# Side-chain changes in a minibinder against an HPt domain

The target was an HPt domain-containing protein from Spirochaetota.

Target sequence: MEHFDKIALIKRVKNNDSLLSKLIEIAKEDIPEDIKTLEIQFKNAEYSKMKETAHSIKGTGLNMSFDYLAEIALELEKINETEYNSIPELITSLKNEFALLLKEL

Starting binder sequence: DDDDEIKEEIKELVKEFLWELLELGNPDYAKLAMRIFKVVMENAENPEETLEIIRDFGEDMIKGAKKSQ

Predicted complex (target, then binder):
Amino acid sequence: MEHFDKIALIKRVKNNDSLLSKLIEIAKEDIPEDIKTLEIQFKNAEYSKMKETAHSIKGTGLNMSFDYLAEIALELEKINETEYNSIPELITSLKNEFALLLKEL
Amino acid sequence: DDDDEIKEEIKELVKEFLWELLELGNPDYAKLAMRIFKVVMENAENPEETLEIIRDFGEDMIKGAKKSQ
Repeated sequence: MEHFDKIALIKRVKNNDSLLSKLIEIAKEDIPEDIKTLEIQFKNAEYSKMKETAHSIKGTGLNMSFDYLAEIALELEKINETEYNSIPELITSLKNEFALLLKEL
Repeated sequence: DDDDEIKEEIKELVKEFLWELLELGNPDYAKLAMRIFKVVMENAENPEETLEIIRDFGEDMIKGAKKSQ
């Protein structure tokens, strides 16, 4: 299972290691805070806000080439009301995927 | 000189991307874009590299924003 295309990210920054490190810092700061926010919004039944937070996680993931993280976030962003019972599993998947990405950064 | 032309092109491209992201209806996504563009402008080696990276990230952000709806 592909967690992250590091080669693609390095190419996007023209092999600039300093720039790469700074962008990774953005992801390391933003993604865990957004996951926390998303989980709180879910617990409070704030589903519209939860979807906005999922949109933000997807954006960061796509820009950093965290393709699987972004796919999970997209599922949360587009989830229908009839599927809301799967949200806890999707949140768990987000947390697990980010933990795996941290091992590779 | 050539650097001045490219710097003006960077400014216009950033404005265009940010405007389009705001029109797609998510101000948090535009804030993310602004943070990324700022880091690129502060850390890329030259204006040409800056322009190329901003174009690539900006196009990807627009594509991602459209996938939401």

All structures and outcomes here were computed by a structural model and remain untested predictions.

## The K14 and H55 ends of the interface

The first mutant, E52R in the binder's third helix, was predicted to be harmful. The glutamate had formed a salt bridge with target K14, and with arginine the model could not place the binder confidently. Setting one positive charge against another was the likely problem.

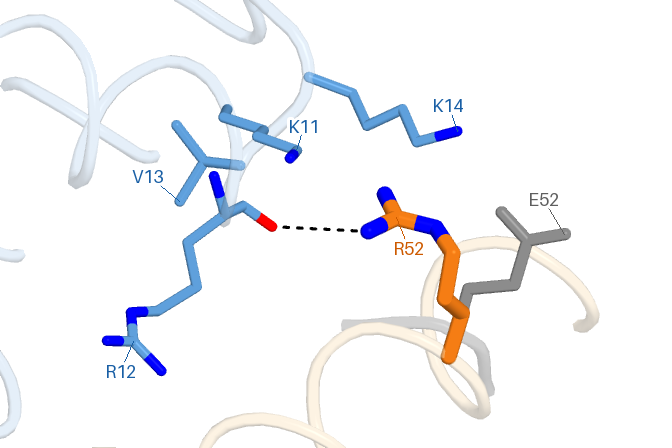
Binder change E52R near target R12 and K14, with the old side chain gray, the new one orange and target residues blue. Here and below, any dashes link polar atoms that lie close in one sampled model; the description keeps to bonds found in a majority of the models.

Together, Y29E, L32P and E49Q were predicted to be harmless, though no improvement. In helix 2, E29 gave up the tyrosine's packing on target G59 but hydrogen-bonded to H55 and paired with K58, while P32 almost lost touch with T60. Q49 kept the glutamate's contacts, but binder E52 lost its bridge to K14. Gains and losses may have cancelled, and the parent sequence was kept.

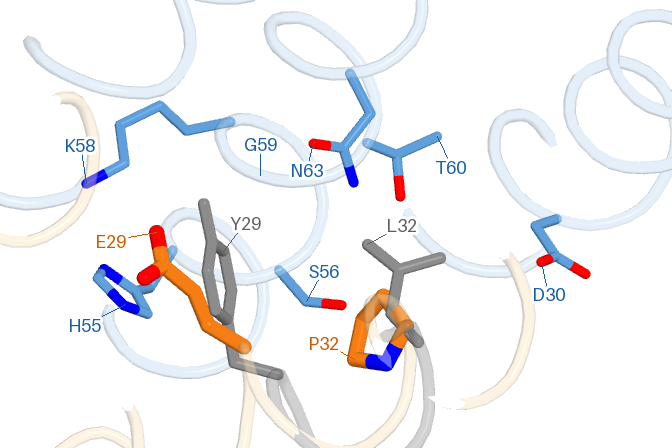
Y29E and L32P near target H55, K58, G59 and T60.

E49D, in helix 3, was predicted to be helpful and entered the parent sequence. The shorter acid still lay against target K14 but no longer hydrogen-bonded to N16. The contacts did not explain the gain.

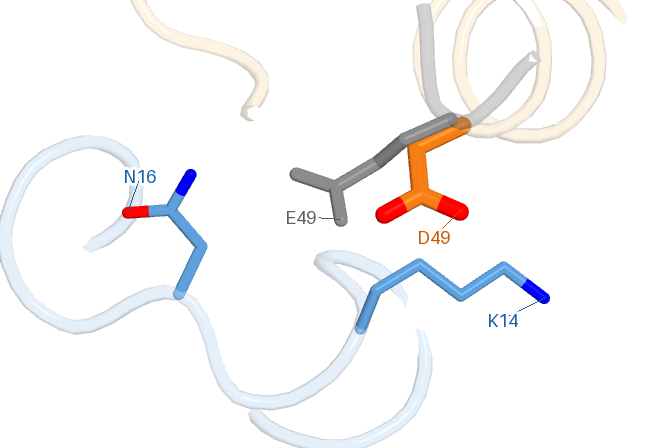
E49D beside target K14 and N16.

The model predicted A44R with D56Y to be very harmful, and found no reliable binding mode. Binder A44, in a loop, had only grazed target N16, whereas D56 in helix 3 had formed a salt bridge with R12. Losing that bridge or adding a cation near this basic patch could each have been responsible.

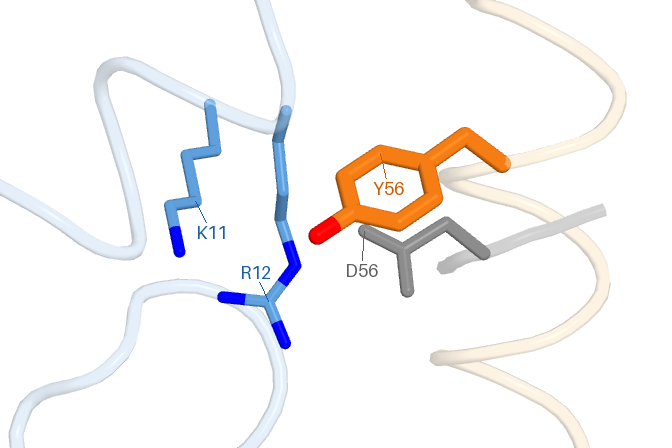
D56Y beside target K11 and R12.

## Around H55, G59 and the N16 loop

S68K, near the binder's C-terminus, was predicted to be harmless but was not adopted. Serine had hydrogen-bonded to target H55, K58, E77 and, through the backbone, K78; lysine merely rested on H55. Either those bonds mattered little, or new ones from binder Y29 to the target backbone compensated.

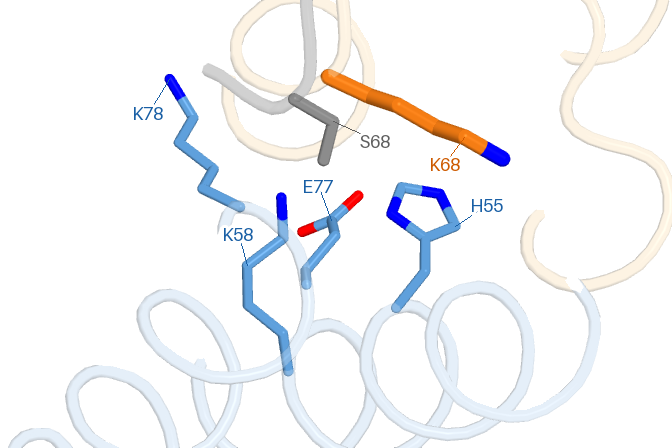
S68K among target H55, K58, E77 and K78.

A helpful prediction for M61L brought it into the parent sequence. Methionine in helix 3 had packed on target N63, and leucine reached G59 as well. Binder Y29 also gained hydrogen bonds to the backbone of H55 and G59. The branched side chain may have fitted better against the flat surface that a glycine leaves on a helix.

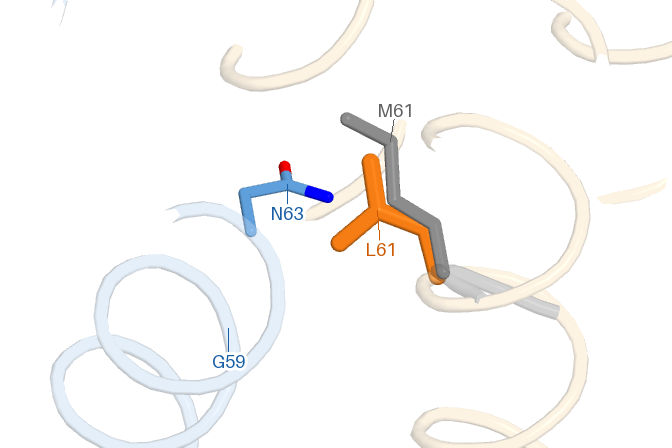
M61L beside target G59 and N63.

N43L, at the end of helix 2, was predicted to be very harmful. Asparagine had lain against target L19 and K22, with a backbone-mediated hydrogen bond to N16, and the mutant could not be docked with confidence. This edge of the site probably needed a small polar group that leucine could not replace.

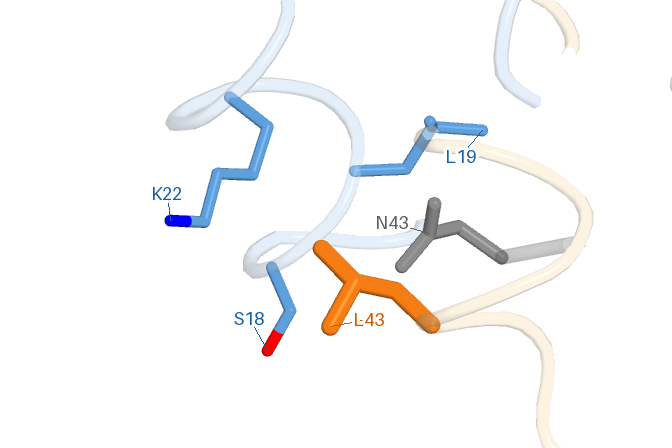
N43L near target S18, L19 and K22.

The loop change N26D was predicted to be helpful and was carried forward. Both residues packed on target H55 and hydrogen-bonded to it. A carboxylate may be the better partner for histidine, particularly with K58 nearby, but no new contact accounted for the improvement.

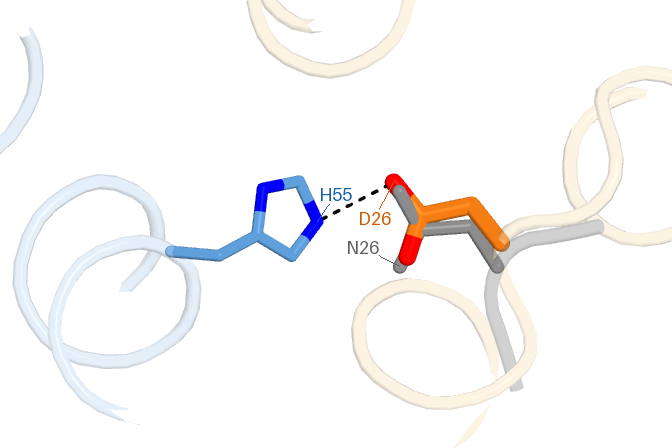
N26D beside target H55.

For G64Q, in helix 3, the prediction was harmful. Glutamine packed on target L62, but the glycine's backbone hydrogen bond to K58 disappeared, as did the contact between binder L61 and target G59. In this background, the added side chain may have unsettled its neighbors.

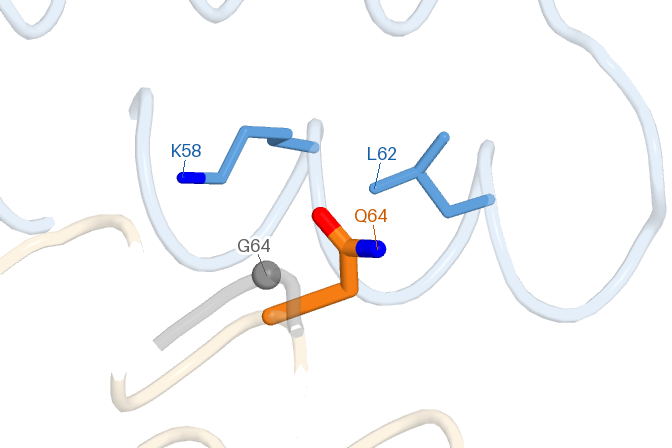
G64Q near target K58 and L62.

Combining Y29L, L32F and S68N was predicted to be harmful. Binder F32 reached widely, to target I26, T60, N63 and M64. However, L29 kept only the packing on G59, losing the tyrosine's H55 contact and hydrogen bonds, and N68 found no lasting partner. The extra packing apparently did not offset these losses, though no single change could be blamed.

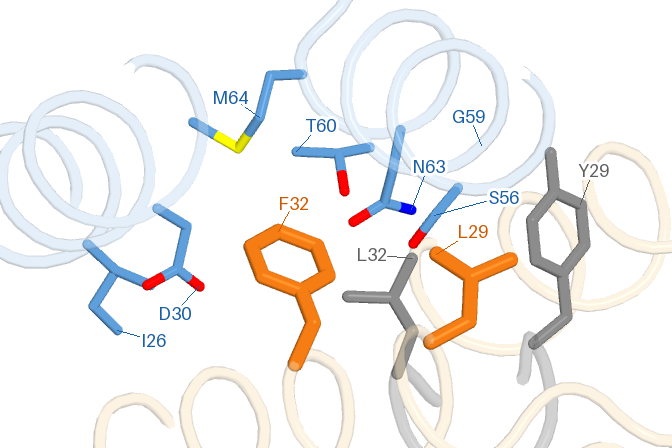
L32F and Y29L near target I26, G59, T60, N63 and M64.

## The face bearing R12, K14 and L19

F57D was predicted to be very harmful, leaving the binder's position uncertain. The phenylalanine in helix 3 had sat among target R12, L23 and N63. Aspartate might seem a match for the arginine, but it probably put a charge into a largely buried site while leaving the ring's space unfilled.

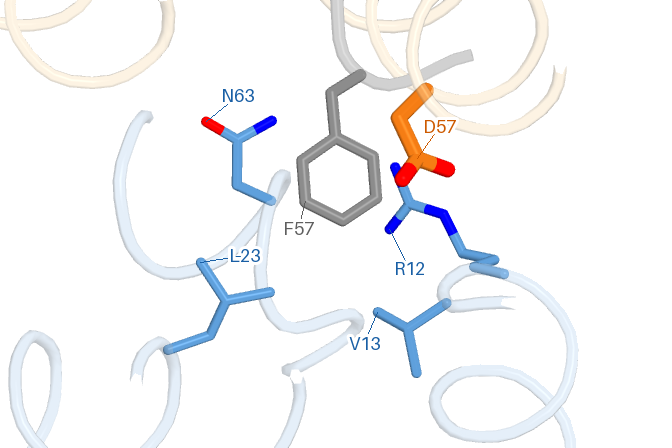
F57D, laid onto the earlier design's pose, with target R12, V13, L23 and N63.

The reversion D49E was predicted to be harmful. Glutamate kept the packing on target K14 and recovered the hydrogen bond to N16, yet aspartate was again preferred. An extra hydrogen bond was no guarantee of a better design.

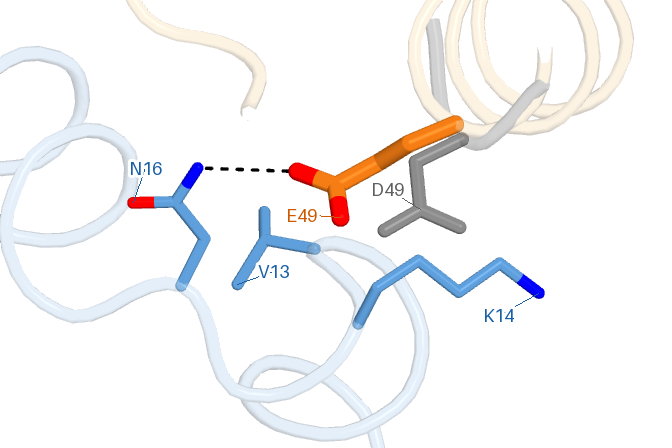
D49E near target V13, K14 and N16.

A44V and D60A, predicted to be helpful as a pair, both joined the parent sequence. Where alanine had just brushed target N16, valine packed on L19, as binder I53 now did too. A60 surrendered a salt bridge to R12, but binder D56 remained against that arginine. Better cover for the greasy L19 plausibly outweighed the loss, although neither change was tried alone.

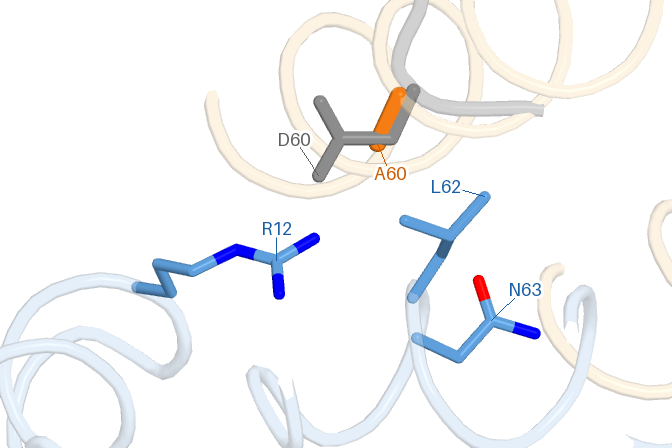
D60A near target R12, L62 and N63.

## Helix 1 and the contacts along helix 2

D4E was predicted to be harmless, with no benefit, and was left out. Neither acid held a contact with the target from this spot in the binder's first helix, so a neutral result was unsurprising.

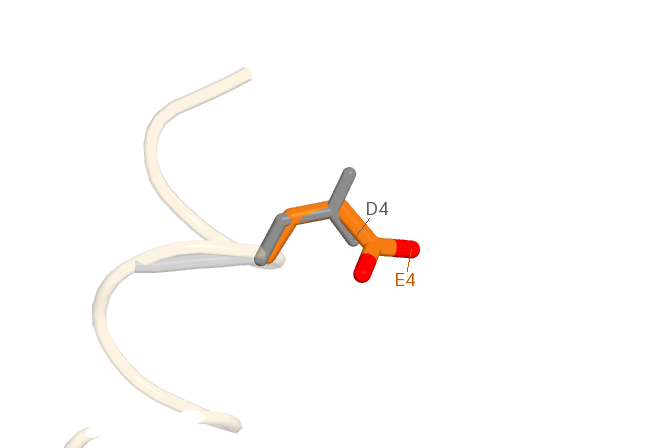
D4E, with no target residue close enough to be drawn.

The mutant carrying D28P, V39A and G64Q was predicted to be helpful and became the parent sequence. D28 had hardly reached target H55, whereas proline, well suited to the start of a helix, packed on target E52, H55 and S56. It also removed an acid that had at times approached that glutamate. A39 kept the valine's contact with K22. Q64 again traded the K58 backbone bond for packing on L62, but now also hydrogen-bonded to N63. Since G64Q alone had been unfavorable, it either depended on its new context or was carried by the other changes.

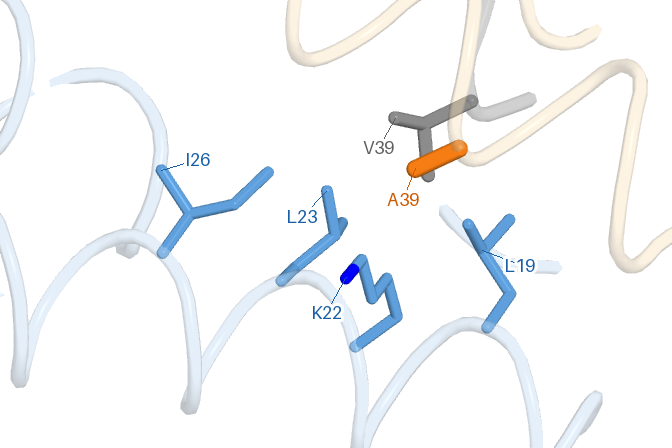
V39A near target L19, K22, L23 and I26.

Y29N, L32M and F57Y together were predicted to be very harmful. Binder N29 scarcely reached target H55 and G59, which the tyrosine had covered, and neighboring P28 lost its packing. M32 moved from G59 to I26 and T60, while Y57 kept the ring's contacts and added a hydrogen bond to the backbone of N63. Loosening around H55 seemed the likeliest cause, but the changes were not separated.

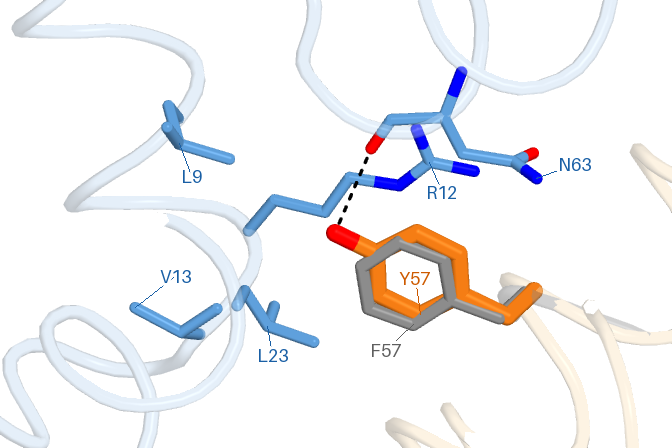
F57Y among target R12, V13, L23 and N63.

## What the target favors

The best design carried N26D, D28P, V39A, A44V, E49D, D60A, M61L and G64Q. It was predicted to be far better than the start, with a confidently modelled interface.

Final binder sequence: DDDDEIKEEIKELVKEFLWELLELGDPPYAKLAMRIFKAVMENVENPEDTLEIIRDFGEALIKQAKKSQ

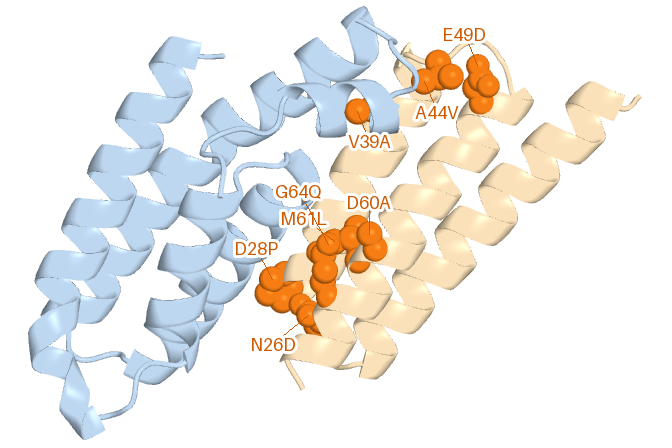
The final complex, with the target pale blue, the binder pale orange and side chains that differ from the start as orange spheres.

The predictions favor a nonpolar center, with binder F57 against target R12, L23 and N63, L61 on N63, I36 on L23, and V40, V44 and I53 over L19. Around it, they favor acids facing the target's basic residues: binder D49 and E52 at K14, and D56 at R12. The acid at binder position 60 appeared dispensable. On the opposite flank, binder R35 paired with target E29 and D30.

At target H55 and G59, the favored arrangement was binder D26, P28 and Y29, although the proline was never tested alone and glutamate at 29 was tolerated in one combination. Binder position 68 accepted lysine, and the value of Q64 remained uncertain.

The predictions argue against a positive charge at binder position 52, an acid at 57, the longer acid at 49 and leucine in place of the polar N43. They also discourage reaching for extra packing at position 32 while giving up the hold on target H55.